Biochemist: The target is osmotically inducible protein OsmC from a Thermoleophilia bacterium: MGDENRWSPEHLFLGSLASCTMISFLAHAEHKGLDVLEYSSEIGGTVMRRVEDGRYAFVHVHQRPRVVVAAGQAAKATELIGKAERDCFISASTTAEVQNDWDITEQ

The starting minibinder is: GDDDEQPYKFDMADSDLAFKIAKAAVKIKRKGDDDDVDELIKELKKLMKKAFKEAKKAAKAEDDDDDGEQVADASFFALLAIFHALFFLFN

Structural biologist: None of these binders has been made or assayed; structures and binding effects alike are predictions.

Biochemist: What do M12L and F19V do to the binder?

Structural biologist: They are predicted to diminish binding. On the first strand, L12 keeps its backbone hydrogen bond to target S41 but loses target M22 and S40. On the first helix, F19 covers target L26 and V36 through Y39, while valine reaches only Y39, probably too small for that patch. The starting design remains the running best.

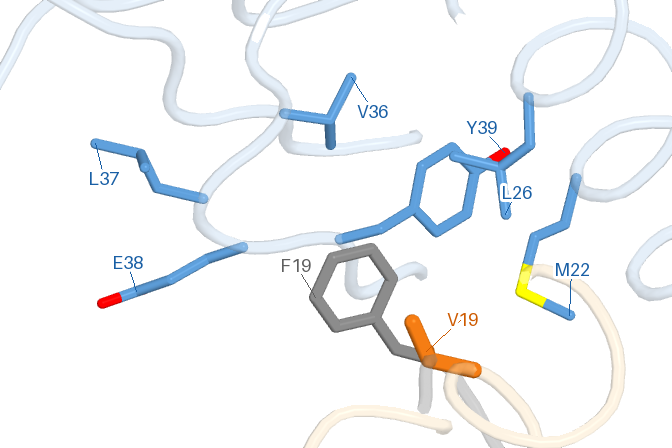
F19V beside target M22, L26 and V36 through Y39, with the old side chain gray, the new one orange and target residues blue. The close-ups each come from a single predicted structure, whose polar contacts are dashed; a bond that most other predictions lack is treated as absent in the text.

Biochemist: And D11N, E69D and D73S?

Structural biologist: The score is essentially unchanged, so they are not kept. N11 removes a negative charge near target E42, but the third helix gives up the salt bridges from E69 and D73 to target R6. These effects may cancel, though a shift in pose complicates that reading.

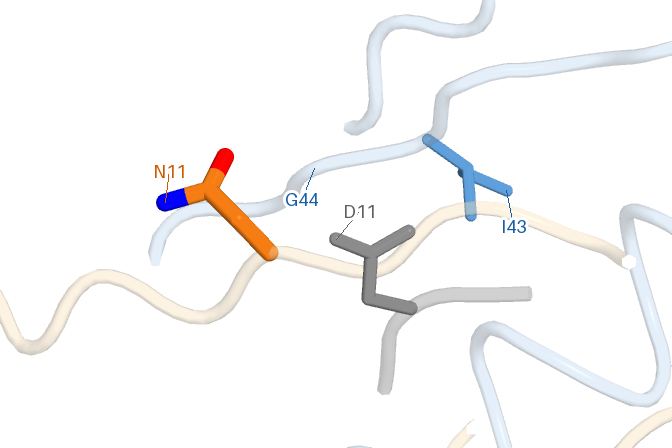
D11N near target I43 and G44, with the old binder laid onto the new pose.

Biochemist: What about F19V with K27Y and D73Y?

Structural biologist: That design is far inferior by the score and is dropped. It has no reliable pose, so I can only infer that shrinking F19 and removing D73's salt bridge to target R6 are costly. K27 only grazed target E30.

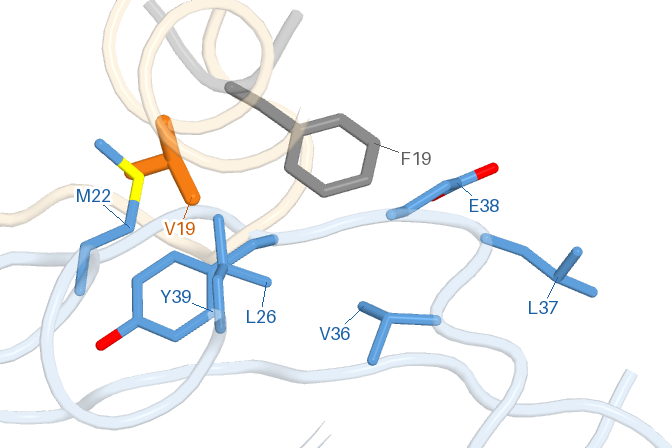
F19V laid onto the earlier pose, beside target M22, L26 and V36 through Y39.

Biochemist: How do K23I and F77E fare?

Structural biologist: They are expected to hurt badly and are discarded, with no convincing placement of the binder. Isoleucine cannot reproduce K23's hydrogen bond to the backbone of target V36. F77 rested against target A18, S19 and M22, where burying a carboxylate would probably be expensive.

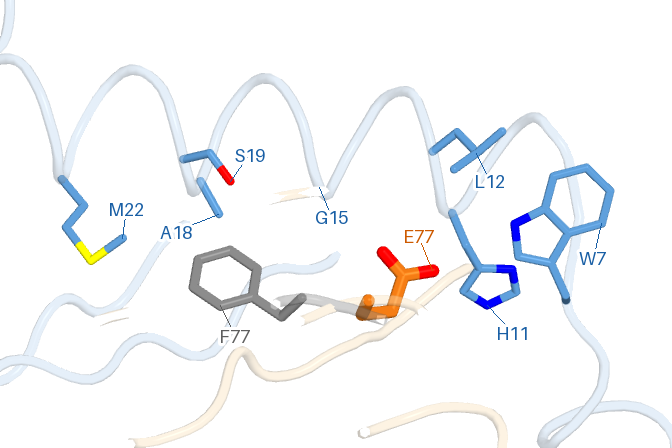
F77E with target W7, H11, L12, G15, A18, S19 and M22.

Biochemist: Suppose we take E5H, K23R and V26G.

Structural biologist: The modelled interaction gets much weaker and the pose is uncertain, so the start stands. E5 lay against target T46 and M48, K23 bonded to target V36, and V26 met target L26, A27 and E30. Glycine removes that last packing and may loosen the helix, but the blame cannot be apportioned.

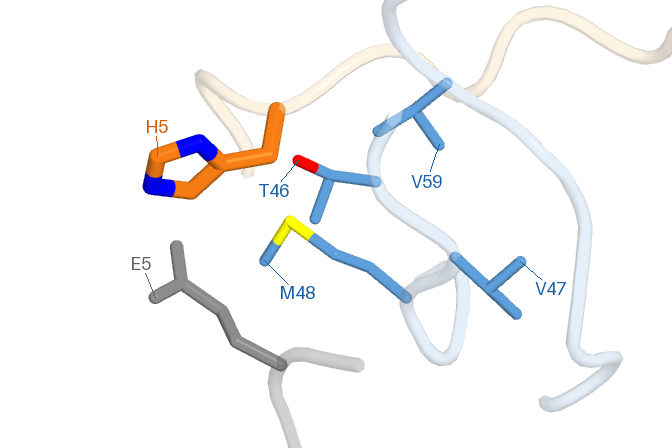
E5H laid onto the earlier pose, near target T46, V47, M48 and V59.

Biochemist: What happens with P7T, F10M and H84N?

Structural biologist: They are predicted to boost binding, and this becomes the running best. Flexible M10 keeps the backbone bond to target I43 and lies against target H11 instead of G15. N84 still touches target S19 but loses histidine's hydrogen bond there and its contacts with target S16 and C20. T7 only skims the target. The contacts don't explain the gain, although threonine generally suits a strand better than proline.

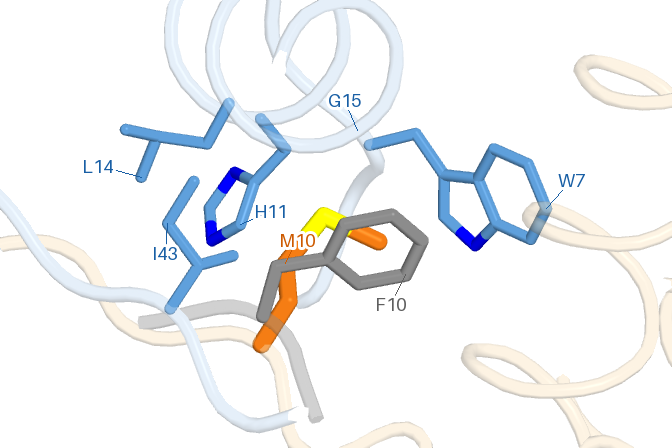
F10M among target W7, H11, L14, G15 and I43.

Biochemist: Building on that, K9Y and S15G?

Structural biologist: The pair is computed to be favorable and is carried forward. Y9 trades lysine's salt bridge with target E42 for a hydrogen bond, still lying against that side chain, so a positive charge seems unnecessary here. The binder's loop residue 15 hardly meets the target either way, while its E69 forms a salt bridge with target R6.

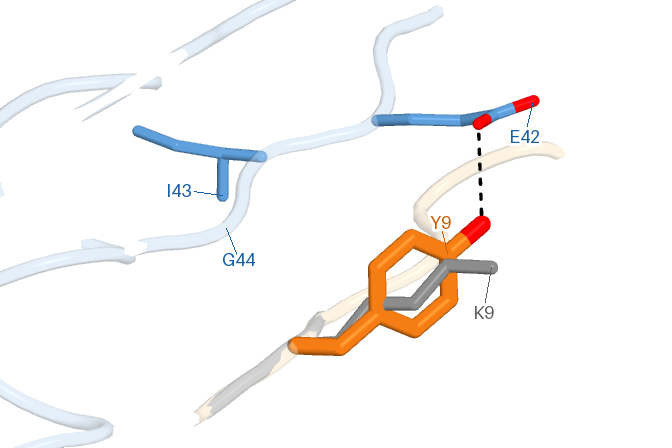
K9Y next to target E42, I43 and G44.

Biochemist: What comes of Y8R and G15I?

Structural biologist: The modelled interaction weakens sharply, and both are rejected. Y8 nestles among target E10, H11, V47 and F58. Arginine retains the backbone bond to target G45 but packs only against E10, suggesting this site prefers a ring. I15 adds contact with target Y39 and S40, though it might strain the loop.

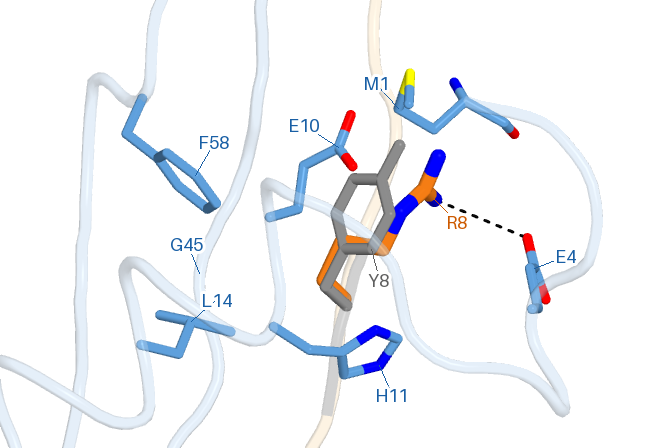
Y8R with target M1, E4, E10, H11, L14, G45 and F58.

Biochemist: And M10D with A18K?

Structural biologist: They are expected to hurt severely and are set aside; no dependable pose emerges. Aspartate is a poor strand former and replaces M10's greasy contact with target H11 by a charge. Lysine might crowd target M22, which the binder's A18 only brushed.

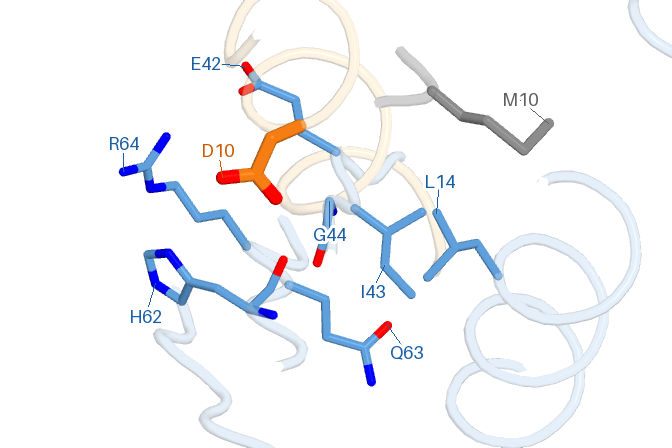
M10D laid onto the earlier pose, with target L14, E42 through G44 and H62 through R64.

Biochemist: How about D4S and R30M?

Structural biologist: This design is inferior by the score, so the running best holds. Loop residue 4 stays peripheral, and M30 adds target A27 to arginine's contact with target E30. However, E69 loses its salt bridge to target R6, and F77 leaves target A18 and S19. Those distant losses, or removing a positive charge near target E30, could be responsible.

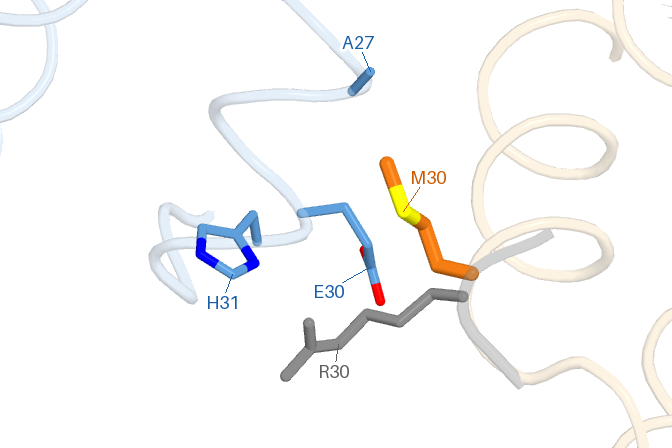
R30M beside target A27, E30 and H31.

Biochemist: What do Y8W and A13Y give?

Structural biologist: They are computed to be unfavorable and are not adopted. W8 keeps all of tyrosine's partners, and loop residue 13 still just grazes target S40 and S41. Yet F77 comes away from target A18, S19 and M22, so the added bulk may alter how the third helix sits.

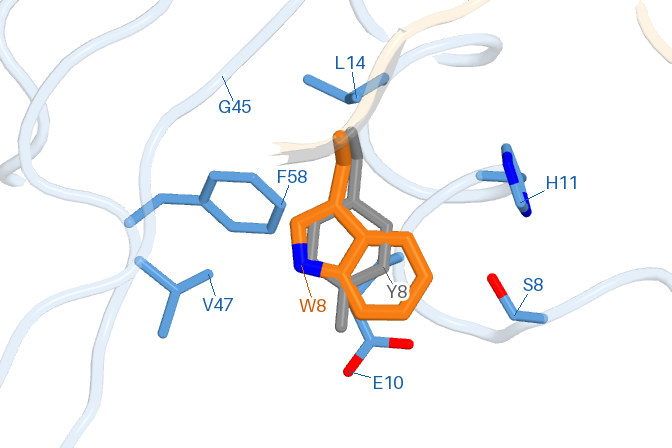
Y8W among target S8, E10, H11, L14, G45, V47 and F58.

Biochemist: What about A22Q, F77M and A85N?

Structural biologist: They are predicted to diminish binding greatly and are dropped. Without a trustworthy pose, only the old contacts guide us. A22 and F77 both touched target M22, and A85 was just within reach of target I23. Polar amides and the loss of a ring plausibly suit this hydrophobic surface poorly.

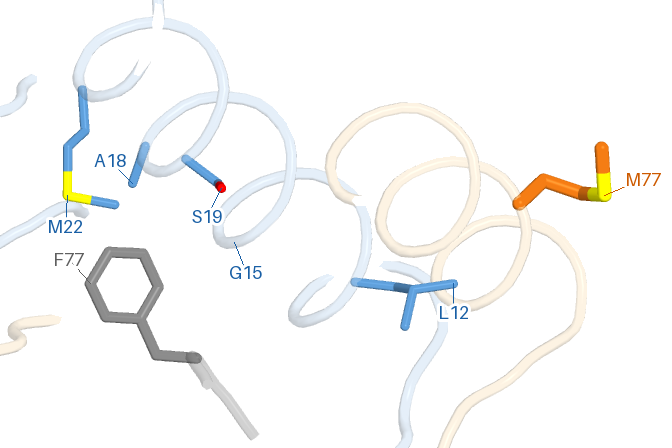
F77M laid onto the earlier pose, with target L12, G15, A18, S19 and M22.

Biochemist: And Y8R combined with F19I and A81L?

Structural biologist: The result is far inferior by the score, has no settled pose and is discarded. The binder loses both the ring beside target F58 and the ring covering target L26 and V36 through Y39. Leucine could also crowd target S19, which A81 lightly touched.

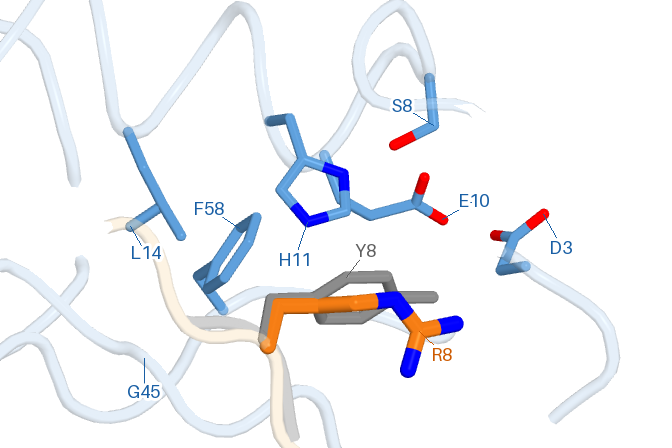
Y8R with target D3, S8, E10, H11, L14, G45 and F58.

Biochemist: How do V26M and R30N turn out?

Structural biologist: The modelled interaction gets much weaker, so neither stays. M26 keeps target A27 and reaches I23 but abandons L26 and E30, while the shorter N30 nearly loses target E30. The binder's A22 also leaves target M22, and its salt bridge from E69 to target R6 disappears. Compact valine may seat this helix better.

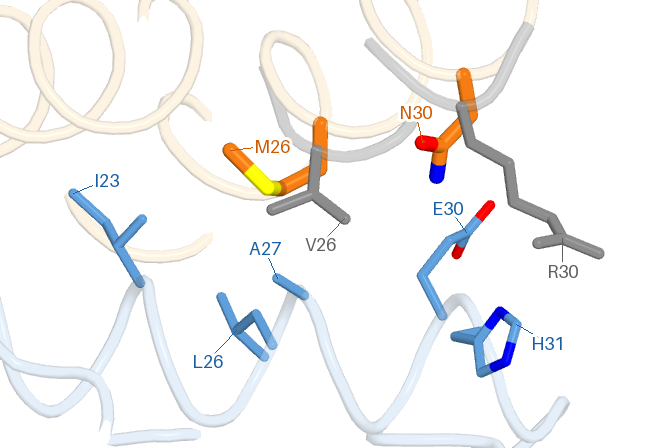
V26M and R30N facing target I23, L26, A27, E30 and H31.

Biochemist: What of D4N and Q6P?

Structural biologist: They are expected to make little difference, and the running best is unchanged. N4 drifts off the target. P6 preserves the backbone bond to target V47, presumably through its carbonyl, since proline has no amide hydrogen. Elsewhere, T7 replaces E5 against target T46, and F77 loses some packing.

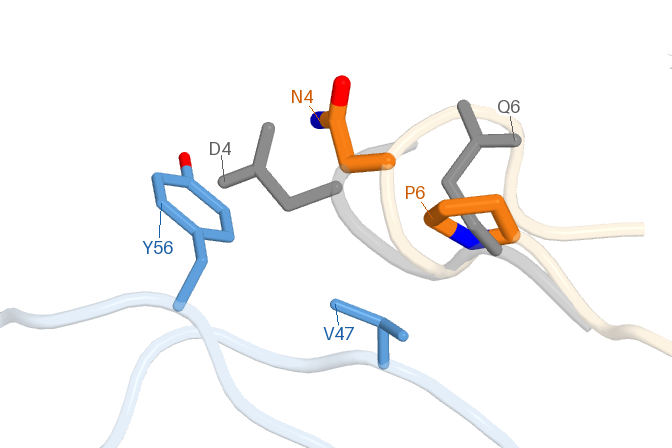
Q6P and D4N near target V47 and Y56.

Biochemist: And A59E with F76L?

Structural biologist: They are expected to help, giving a new running best. Residue 59, on the second helix, stays clear of the target. L76 keeps target W7 and L12 but releases H11. The binder's A55 now meets target W7, M10 packs against target I43, and Y9 hydrogen-bonds with target R6, although E69's salt bridge goes. The smaller leucine may allow closer seating, but its effect isn't isolated.

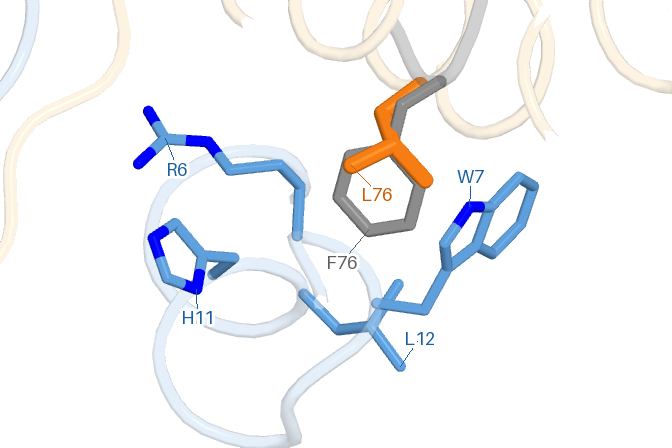
F76L beside target R6, W7, H11 and L12.

Biochemist: What happens with M12A, K57A and L80A?

Structural biologist: The score stays about level, and they are not retained. A12 loses packing against target A18, S41 and I43, A80 loses target L12, and Y9 parts from target E42 and R6. Residue 57 has no lasting contact either way. The backbone bonds from 12 to target S41 and from 80 to target S19 survive, which may explain the tolerance.

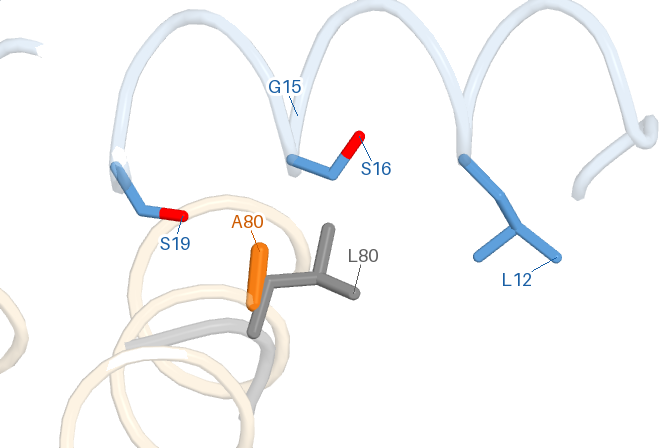
L80A with target L12, G15, S16 and S19.

Biochemist: What about F19Q, A22M and L79F?

Structural biologist: They are computed to be strongly unfavorable and are rejected. Q19 hydrogen-bonds to the backbone of target V36 and Y39 but loses packing, including against target L26 and L37. The binder's larger residue 22 now also reaches target S19 and L26, while F79 meets target W7 as leucine did. The new contacts apparently cannot make up for the lost ring, though added bulk may contribute.

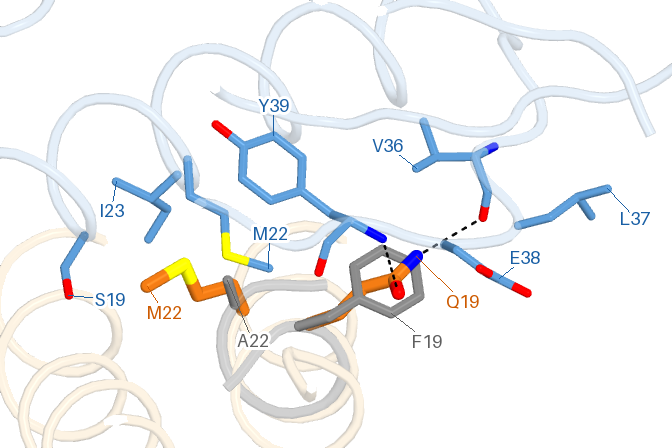
F19Q and A22M with target S19, M22, I23 and V36 through Y39.

Biochemist: Which design is best overall?

Structural biologist: The one carrying P7T, K9Y, F10M, S15G, A59E, F76L and H84N. It is far superior to the start by the score, with a confidently predicted interface: GDDDEQTYYMDMADGDLAFKIAKAAVKIKRKGDDDDVDELIKELKKLMKKAFKEAKKAEKAEDDDDDGEQVADASLFALLAIFNALFFLFN

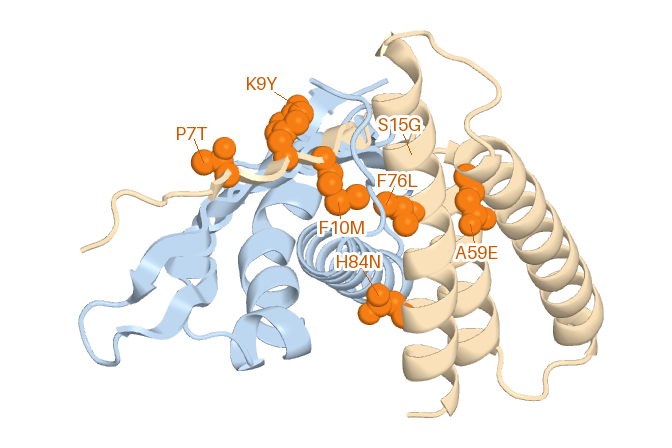
The final complex, with the target pale blue, the binder pale orange and side chains that differ from the start as orange spheres.

Biochemist: So what does this target want from a binder?

Structural biologist: The predictions favor a strand whose residues 6, 8, 10 and 12 pair by backbone with target V47, G45, I43 and S41. They favor tyrosine at 8 beside target F58, tyrosine at 9 against target E42, and methionine at 10.

On the binder's helices, they favor aromatic F19 over target L26 and V36 through Y39, compact A22 and V26, K23 reaching the backbone of target V36, and R30 by target E30. L76 suits target W7 and L12, F77 and F88 cover the target helix from A18 to A27, N84 hydrogen-bonds to target S19, and D73 pairs with target R6.

They disfavor losing the rings at 8, 19 or 77, putting charge at 8, 10 or 77, and enlarging 22 or 26. Every substitution came with others, so these individual preferences remain inferences.